# Reading an Antibody Interface on an Acetyltransferase, Mutation by Mutation

## The starting design and how it sits

The target is a GNAT-family acetyltransferase, a class of enzyme that transfers acetyl groups.

Target sequence: MEIKEEKSRLVLLNAEEEIGEMTWSDAGPDIMIIDHTFVDPAYRGQKLAEKLVSTGVEIARRDGKKVIPLCPYAKKEFERKPEYQDVLRK

The binder is an antibody Fv, a heavy-chain and a light-chain variable domain, numbered here sequentially along each chain.

Starting design: VH: QVQLVQSGAEVKKPGASVKVSCRASGYTFGTSVVSWVRQAPGQGLEWMGWILPGYGVADYSQKLQGRVTMTTDTSTNTVYMELRTLQSDDTAVYYCARTVYYDDDDGSQEPFDVWGQGTTVTVSS VL: DVVMTQSPLSLPVTLGQPASISCRSSQSFLSKIRSRYLNWFQQGPGQSPRRLIYKVSTRASGVPDRFSGSGSGTDFTLKISRVEAEDVGVYYCMQHLHLPYTFGGGTKVEIK

A model of the two together, with the target as the first chain:
Amino acid sequence: MEIKEEKSRLVLLNAEEEIGEMTWSDAGPDIMIIDHTFVDPAYRGQKLAEKLVSTGVEIARRDGKKVIPLCPYAKKEFERKPEYQDVLRK
Amino acid sequence: QVQLVQSGAEVKKPGASVKVSCRASGYTFGTSVVSWVRQAPGQGLEWMGWILPGYGVADYSQKLQGRVTMTTDTSTNTVYMELRTLQSDDTAVYYCARTVYYDDDDGSQEPFDVWGQGTTVTVSS
Amino acid sequence: DVVMTQSPLSLPVTLGQPASISCRSSQSFLSKIRSRYLNWFQQGPGQSPRRLIYKVSTRASGVPDRFSGSGSGTDFTLKISRVEAEDVGVYYCMQHLHLPYTFGGGTKVEIK
Repeated sequence: MEIKEEKSRLVLLNAEEEIGEMTWSDAGPDIMIIDHTFVDPAYRGQKLAEKLVSTGVEIARRDGKKVIPLCPYAKKEFERKPEYQDVLRK
Repeated sequence: QVQLVQSGAEVKKPGASVKVSCRASGYTFGTSVVSWVRQAPGQGLEWMGWILPGYGVADYSQKLQGRVTMTTDTSTNTVYMELRTLQSDDTAVYYCARTVYYDDDDGSQEPFDVWGQGTTVTVSS
Repeated sequence: DVVMTQSPLSLPVTLGQPASISCRSSQSFLSKIRSRYLNWFQQGPGQSPRRLIYKVSTRASGVPDRFSGSGSGTDFTLKISRVEAEDVGVYYCMQHLHLPYTFGGGTKVEIK
């Protein structure tokens, strides 16, 4: 399984098949709003959505951005993970 | 019941500005993005941008960048859209519309699930 | 920008007969995931738009089951199995996969 970065999107691939995504919107140069996280039900239970969010956090760190976790899944992950707090926009 | 109620019709001269309000009720104001969409007479729909209330962050269509500002007043659950340097081709009905984000297995985004009633802005000499 | 092209632009229909509206995107939504960003709205005369279909084929709350959506890639279709008088108006497809979000040009459904 592989995660590829596109403009404002992470694509989760099983071979050539797209089976999940995480999307964000940019608000100016400094803000990344995570607005959608999805994993195909057939592939759930493998922490793939968690990996999508963690990859998004690494992108925020790389790009010097703060994150607004608007997507409810991402919001729960940010509430649970102290290691994400360095990029959380309050 | 979720509602978006907009301010009344406006008549403006070229070069002026207009500020349209959109008051939200029936849901938690900061949990949804509010977009603005306009419709010129006899024409289709054009997305103008969105604002995330509570944070006050917004993004605008490239076509309107520099002329449009969206703001919020959380004490009245109201979003504002201001369009500056009006020209005759800005004559349109202006709508606010929300996007809702569900915590479900499908991770649903429901764009523009509720619309305001529209605000007619007429720009004429 | 993604261009959404609708056909026909005008669709006169006899009451009780089916109607079909086509929407074509200038960019491919190939994959089950990306196709979910295609939506349909209905605008009655003198009214605000209302959401009709989202995620290609999911009816919004309160939308009768005579409305159905389908499609993938670049080609999407809205069908009304039996047109009723209340269905008159303009129908718009919309994509929200890429900014700016873009609407089709509209299809005006009329009773003939």

Every structure and every outcome below is computed, scored on the predicted interface, and not measured in a laboratory.

In the starting model, heavy-chain Trp50, Leu52, Tyr55 and Val57 (CDR-H2) cover a greasy patch including target Ala27, Ile33 and Ile68. CDR-H3 runs past target Asp35 and His36 to Pro72. Light-chain CDR-L1 lies over target Glu6, Glu18, Glu21 and Phe38. This is the first baseline.

## Light-chain CDR-L1 over the acidic strands

What happens with leucine in place of heavy-chain Tyr102, glutamine for heavy-chain Asp103, arginine for light-chain Ser31 and tryptophan for light-chain Ile33? Tyr102 only grazes target Pro72, Asp103 pairs with target Lys76, Ser31 hydrogen-bonds to target Glu18, and Ile33 nestles among target Glu18, Ile19, Gly20, Glu21 and Phe38.

The modelled interface deteriorates, and the baseline stays. Arg31 gains a salt bridge with target Glu6 but sits near target Arg9, while Gln103 loses the one to Lys76. That lost charge pairing may contribute, though four mutations share the result.

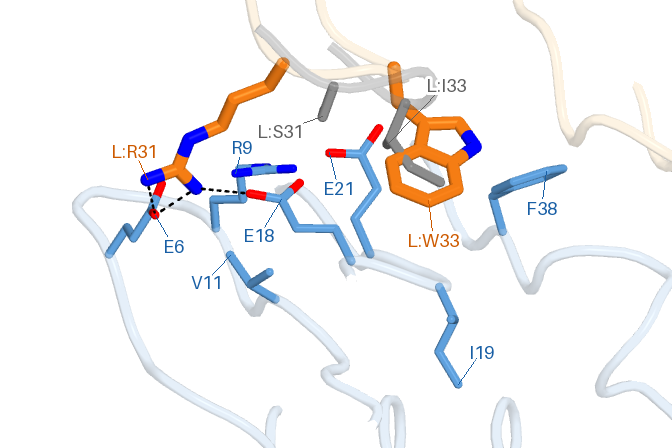
Light-chain Ile33 to tryptophan and Ser31 to arginine, near target Glu6, Arg9, Glu18 and Phe38; the old side chains are gray, the new ones orange and the target's residues blue. Dashes in these pictures mark polar contacts in a single prediction; a bond that most other predictions lack is treated as absent in the text.

Suppose the same tryptophan at light-chain 33 comes with alanine in place of light-chain Tyr37, glutamate for heavy-chain Asp103 and glycine for heavy-chain Asp105. Tyr37 hydrogen-bonds to target Glu21, and Asp105 reaches target Arg44 through its backbone. Does this set help?

It is predicted to be strongly harmful, so the baseline is unchanged. The binder shifts in the model, Trp33 keeps only Phe38, and Ala37 touches nothing. Glu103 and Gly105 retain their partners, so the losses in CDR-L1 are the likelier cause, perhaps because alanine is too small to replace tyrosine.

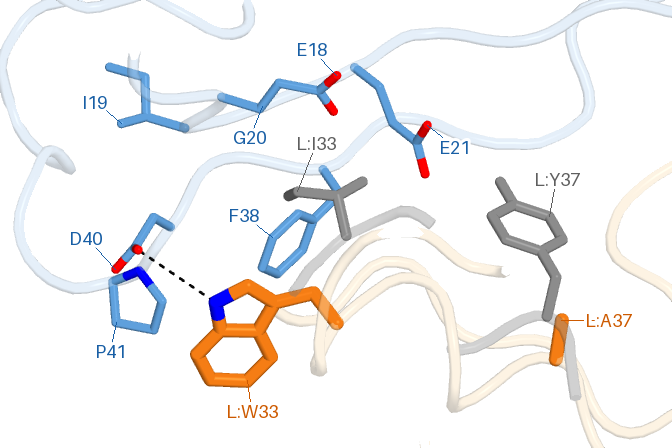
Light-chain Ile33 to tryptophan and Tyr37 to alanine, near target Glu18, Glu21, Phe38 and Asp40.

How does a greasier loop fare, with phenylalanine in place of light-chain Arg34, leucine for light-chain Tyr37, asparagine for light-chain Ser31 and tryptophan for heavy-chain Tyr102? Arg34 forms salt bridges with target Glu6 and Glu18, with target Arg9 also nearby.

Predicted affinity decreases sharply, and the variant is set aside. Phe34 rests against Glu18 and Glu21 without pairing with either, Leu37 finds no partner, and Asn31 only brushes Glu18. A plausible reason is that uncharged side chains cannot answer the target's acids, though the mutations are not separated.

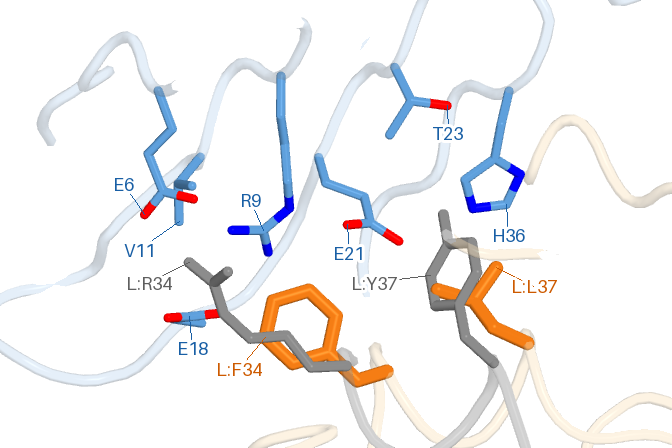
Light-chain Arg34 to phenylalanine and Tyr37 to leucine, near target Glu6, Arg9, Glu18 and Glu21.

What does tyrosine do in place of light-chain Ile33, as the only mutation? The isoleucine fills the space between target Glu18, Ile19, Gly20, Glu21 and Phe38.

The change is predicted to be harmful, and isoleucine remains. Tyr33 gains a hydrogen bond to target Asp40 but keeps only Glu18 and Phe38 from the old set. The larger, more polar ring probably suits this pocket less well than a compact greasy side chain.

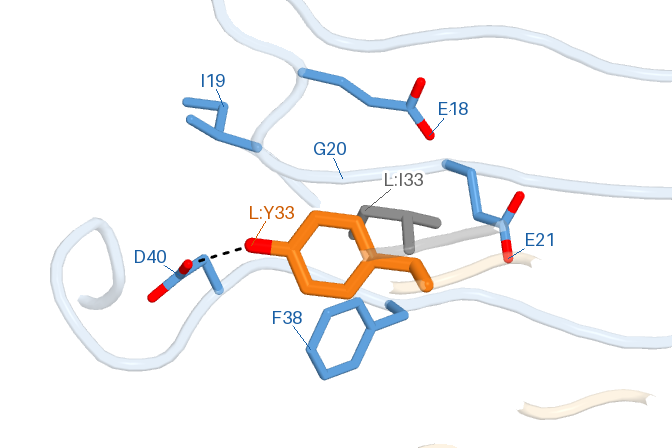
Light-chain Ile33 to tyrosine, near target Glu18, Ile19, Phe38 and Asp40.

## Both chains around Phe38 and Arg44

Consider isoleucine in place of heavy-chain Leu52, asparagine for heavy-chain Asp106, arginine for heavy-chain Gly107 and histidine for light-chain Arg36. Leu52 covers target Ile33, Ile68 and Leu70; Asp106 skims His36, Phe38 and Arg44; Gly107 hydrogen-bonds to His36 through its backbone; Arg36 lies against Phe38. Is the combination an improvement?

The modelled interface deteriorates, leaving the baseline in place. Ile52 keeps all three contacts, but His36 of the light chain loses Phe38, and Arg107 points its charge towards target Arg44. Repulsion between those arginines may be part of the cost.

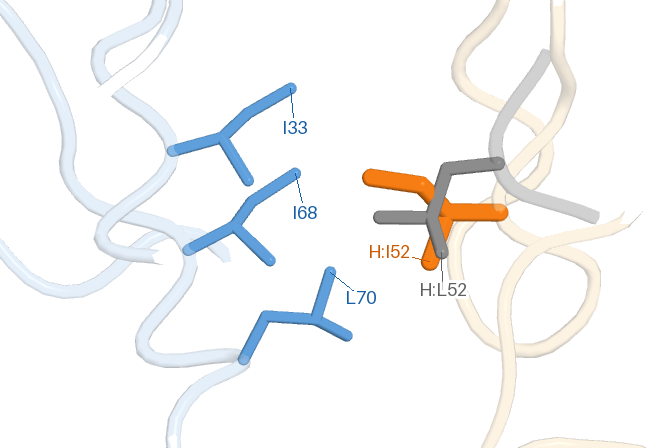
Heavy-chain Leu52 to isoleucine, near target Ile33, Ile68 and Leu70.

Can arginine at heavy-chain 107 work in other company, with glutamate in place of heavy-chain Asp103, arginine for light-chain Ser31 and glutamine for light-chain Arg34? The residues replaced are the same backbone partner of His36, the salt bridge to Lys76, the hydrogen bond to Glu18 and the double salt bridge to Glu6 and Glu18.

Predicted affinity decreases again, and nothing is carried forward. Light-chain Arg31 now pairs with Glu18, but Gln34 meets only target Arg9 and heavy-chain Arg107 touches nothing. Removing the charge at light-chain 34 is a reasonable suspect, not a proven one.

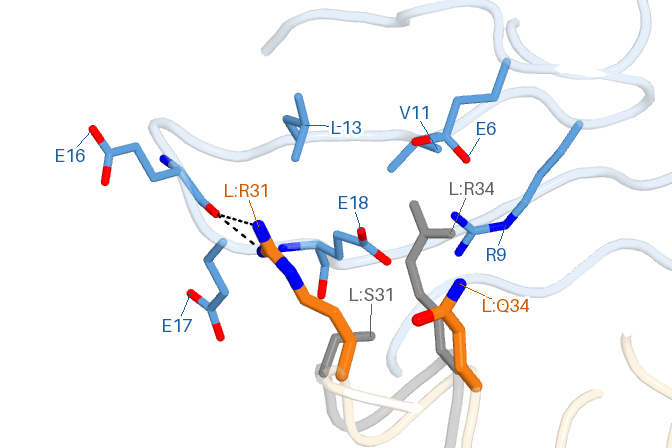
Light-chain Arg34 to glutamine and Ser31 to arginine, near target Glu6, Arg9, Glu16 and Glu18.

With so many acids nearby, what does lysine do alone in place of light-chain Ser31, which hydrogen-bonds to target Glu18?

The mutation is predicted to be harmful, and serine stays. Lys31 still leans on Glu18 and hydrogen-bonds to the backbone of target Glu16, but the hydrogen bond to Glu18 is gone. That loss may matter, though the contacts do not fully explain why an added positive charge fails here.

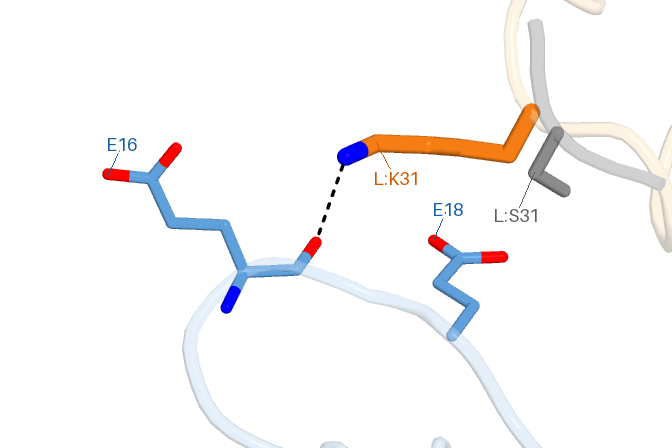
Light-chain Ser31 to lysine, near target Glu16 and Glu18.

## The heavy-chain CDR-H3 tip and its neighbours

What if isoleucine alone takes the place of heavy-chain Tyr102, which merely grazes target Pro72?

The modelled interface improves, and this variant becomes the baseline. Ile102 touches the target no more than tyrosine did. Instead, neighbouring Asp106 settles against Phe38 and forms a salt bridge with Arg44. The benefit may therefore be indirect, but the contacts at position 102 do not explain it.

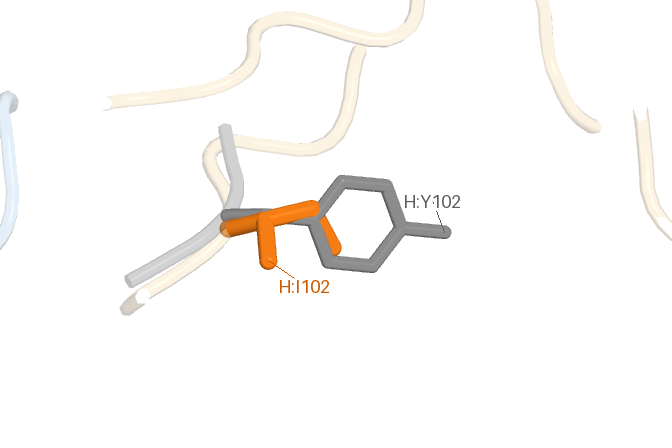
Heavy-chain Tyr102 to isoleucine, with no target residue close enough to be drawn.

From this new baseline, consider leucine in place of heavy-chain Val57, serine for heavy-chain Gly107, threonine for heavy-chain Glu110 and leucine for light-chain Val56. Val57 touches target Ala27, Gly107 holds His36 through its backbone, and the other two contact nothing. Where does that lead?

Predicted affinity increases, and all four mutations are carried forward. Leu57 reaches Ile31 as well as Ala27. Ser107 bonds backbone to backbone with target Thr37, while its side chain hydrogen-bonds to the backbone of Tyr73. Asp103 and Asp106 lose their salt bridges, yet the exchange pays. A small polar side chain at 107 plausibly helps, but the credit is shared.

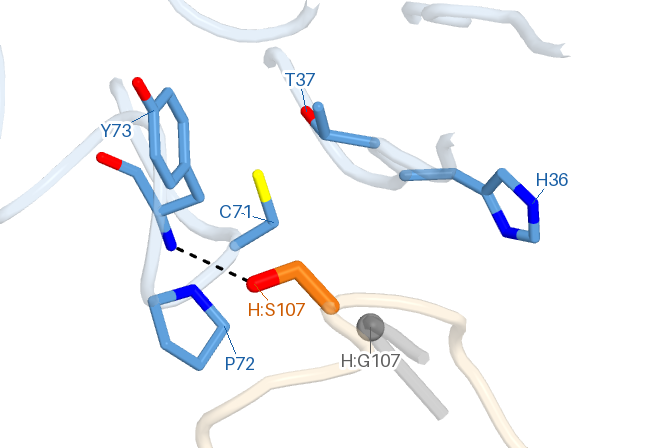
Heavy-chain Gly107 to serine, near target His36, Thr37, Cys71 and Tyr73.

How does glutamate alone compare with heavy-chain Gln109, which rests on target Asp35 and hydrogen-bonds to His36 through its backbone?

It is predicted to be harmful, so glutamine stays. Glu109 remains beside Asp35 and gains a backbone-to-backbone hydrogen bond there, but two negative charges now sit close together. Their repulsion is the likely reason, even with the Asp103 salt bridge to Lys76 restored.

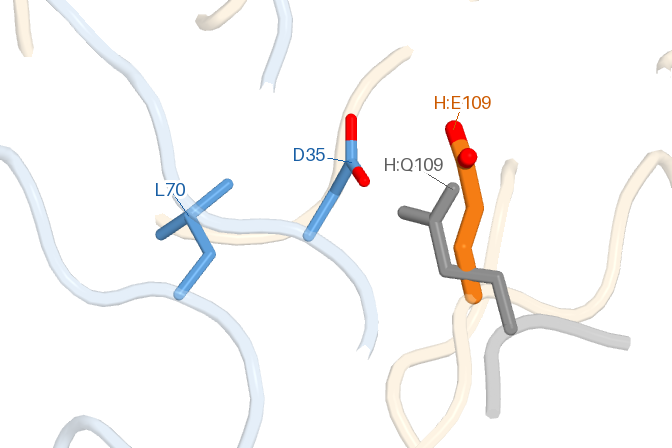
Heavy-chain Gln109 to glutamate, near target Asp35 and Leu70.

What follows from alanine in place of heavy-chain Leu52, serine for heavy-chain Tyr101, glutamate for heavy-chain Asp105 and proline for light-chain Leu97? Leu52 covers Ile33 and Leu70. Tyr101 touches Asp35, Leu70, Cys71 and Pro72 and hydrogen-bonds to the backbone of Asp35. Asp105 holds Arg44 through its backbone, and Leu97 only skims Arg9.

The modelled interface deteriorates badly, and the baseline holds. Ala52 and Pro97 touch nothing, Ser101 keeps only Pro72, and Glu105 moves to Pro41. Lost side-chain bulk at 52 and 101 probably contributes, in shares that cannot be told apart.

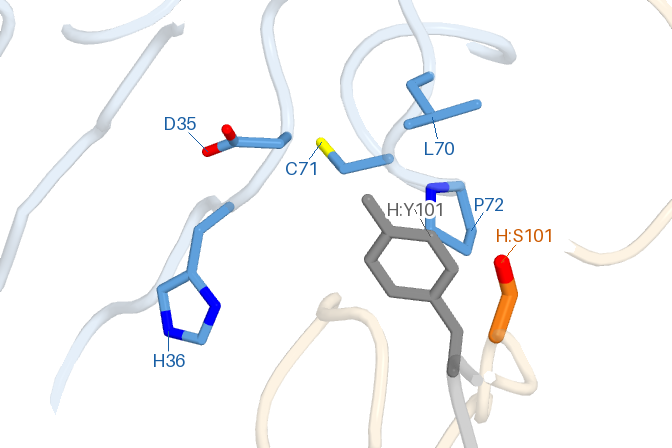
Heavy-chain Tyr101 to serine, near target Asp35, Leu70, Cys71 and Pro72.

## Light-chain CDR-L1 at Glu21 and Glu18

Light-chain Tyr37 now hydrogen-bonds to both Glu21 and His36 of the target. Can glutamate, on its own, replace it?

Predicted affinity decreases, and tyrosine is kept. Glu37 preserves the hydrogen bond to His36 but brings a negative charge up to Glu21. Repulsion is the probable cause.

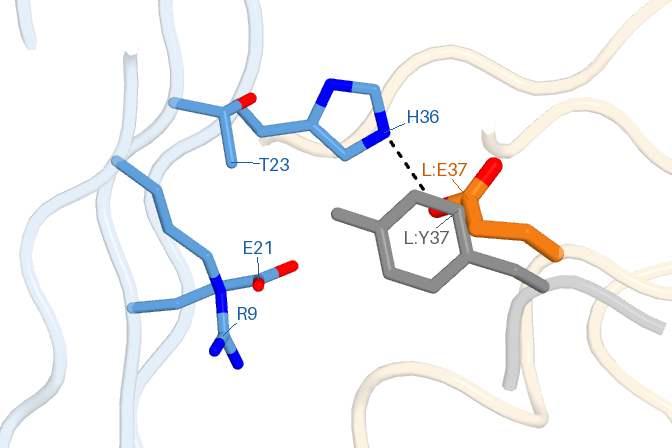
Light-chain Tyr37 to glutamate, near target Glu21 and His36.

And how much does the hydroxyl of light-chain Ser31 matter, if alanine alone replaces this partner of Glu18?

The change is predicted to be harmful, so serine stays again. Ala31 still touches Glu18 but cannot hydrogen-bond to it through its side chain, which is the likeliest reason.

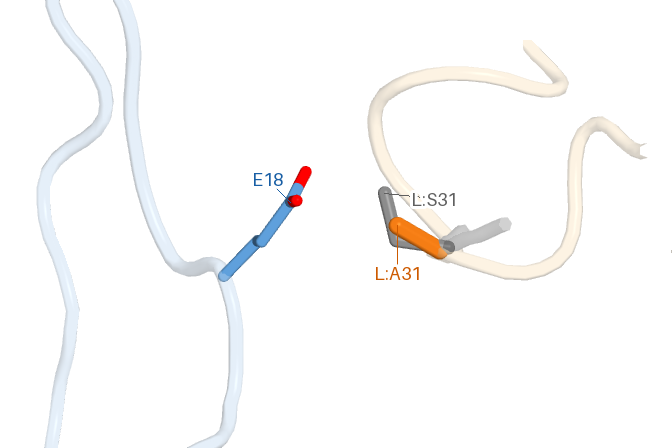
Light-chain Ser31 to alanine, near target Glu18.

## Both chains, from Pro72 to Glu6

What of isoleucine in place of heavy-chain Tyr101, tyrosine for heavy-chain Asp105, leucine for light-chain Arg36 and threonine for light-chain Tyr37? The originals bridge Asp35 to Pro72, hold Arg44, cover Phe38, and bond to Glu21 and His36, respectively.

The set is predicted to be severely harmful and is dropped. Ile101 keeps Cys71 and Pro72 but loses Asp35, Leu36 only skims Phe38, and Thr37 touches nothing. Losing two tyrosines, each both aromatic and hydrogen-bonding, may explain much of it.

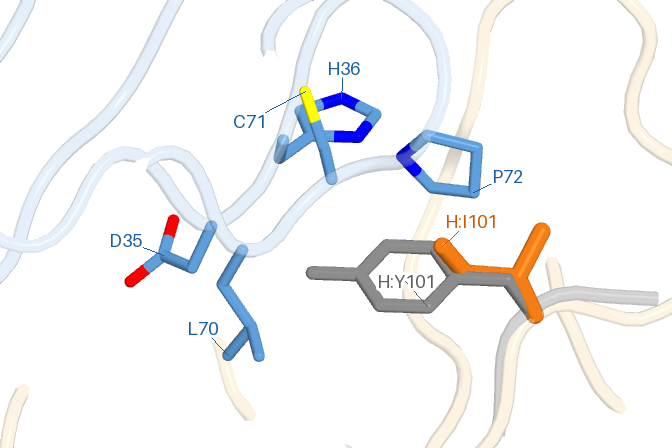
Heavy-chain Tyr101 to isoleucine, near target Asp35, Leu70, Cys71 and Pro72.

Finally, how do arginine in place of heavy-chain Tyr55, proline for heavy-chain Asp106, valine for light-chain Ile33 and lysine for light-chain Arg34 behave together? Tyr55 covers Ile68 and Arg89, Asp106 meets Phe38, Ile33 sits among Glu18, Ile19, Glu21 and Phe38, and Arg34 pairs with Glu6 and Glu18.

The modelled interface deteriorates drastically, and the baseline stands. The prediction does not settle on a reliable placement for this variant, so there are no new contacts to interpret and no single mutation to blame.

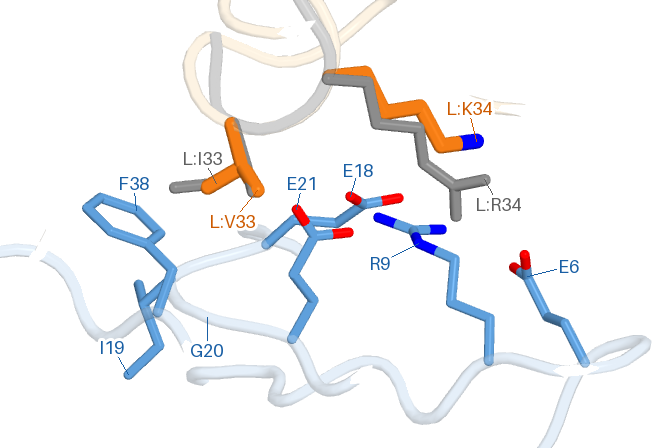
Light-chain Ile33 to valine and Arg34 to lysine, near target Glu6, Glu18, Ile19 and Phe38.

## The final design and what this target wants

The best design carries isoleucine at heavy-chain 102, leucine at 57, serine at 107 and threonine at 110, plus leucine at light-chain 56. Its modelled interface is far better than the starting one.

Final design: VH: QVQLVQSGAEVKKPGASVKVSCRASGYTFGTSVVSWVRQAPGQGLEWMGWILPGYGLADYSQKLQGRVTMTTDTSTNTVYMELRTLQSDDTAVYYCARTVYIDDDDSSQTPFDVWGQGTTVTVSS VL: DVVMTQSPLSLPVTLGQPASISCRSSQSFLSKIRSRYLNWFQQGPGQSPRRLIYKLSTRASGVPDRFSGSGSGTDFTLKISRVEAEDVGVYYCMQHLHLPYTFGGGTKVEIK

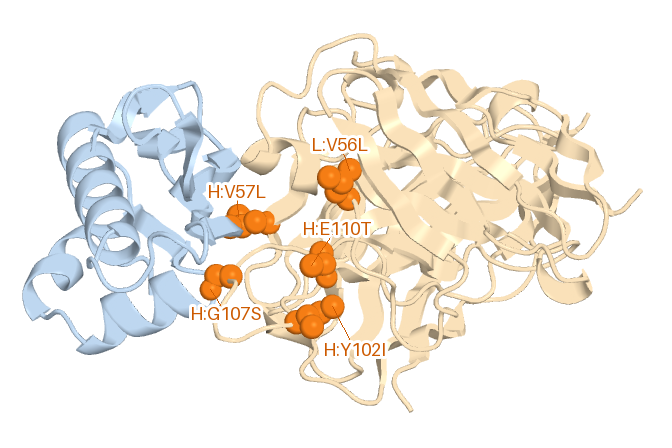
The whole final complex, with the target pale blue, the binder pale orange and the side chains that differ from the start as orange spheres.

The predictions favor a light-chain CDR-L1 matched to an acidic surface. Position 31 wants a small hydroxyl beside Glu18: lysine and alanine each fail alone. Position 33 favors isoleucine; tyrosine fails alone, while tryptophan and valine fail only in company. Position 37 wants tyrosine, and a negative charge there is best avoided. Arginine at 34 looks valuable for its pairing with Glu6 and Glu18, and arginine at 36 for covering Phe38, but their replacements were never tested singly.

On the heavy chain, the predictions favor greasy side chains at 52 and 57 and tyrosine at 101, though the evidence comes from combined mutations. Position 107 appears to accept serine but not arginine, with the same caution. Position 109 should stay uncharged beside Asp35. Position 102 favors isoleucine for reasons the contacts leave open, a reminder that a residue with little contact of its own can still matter.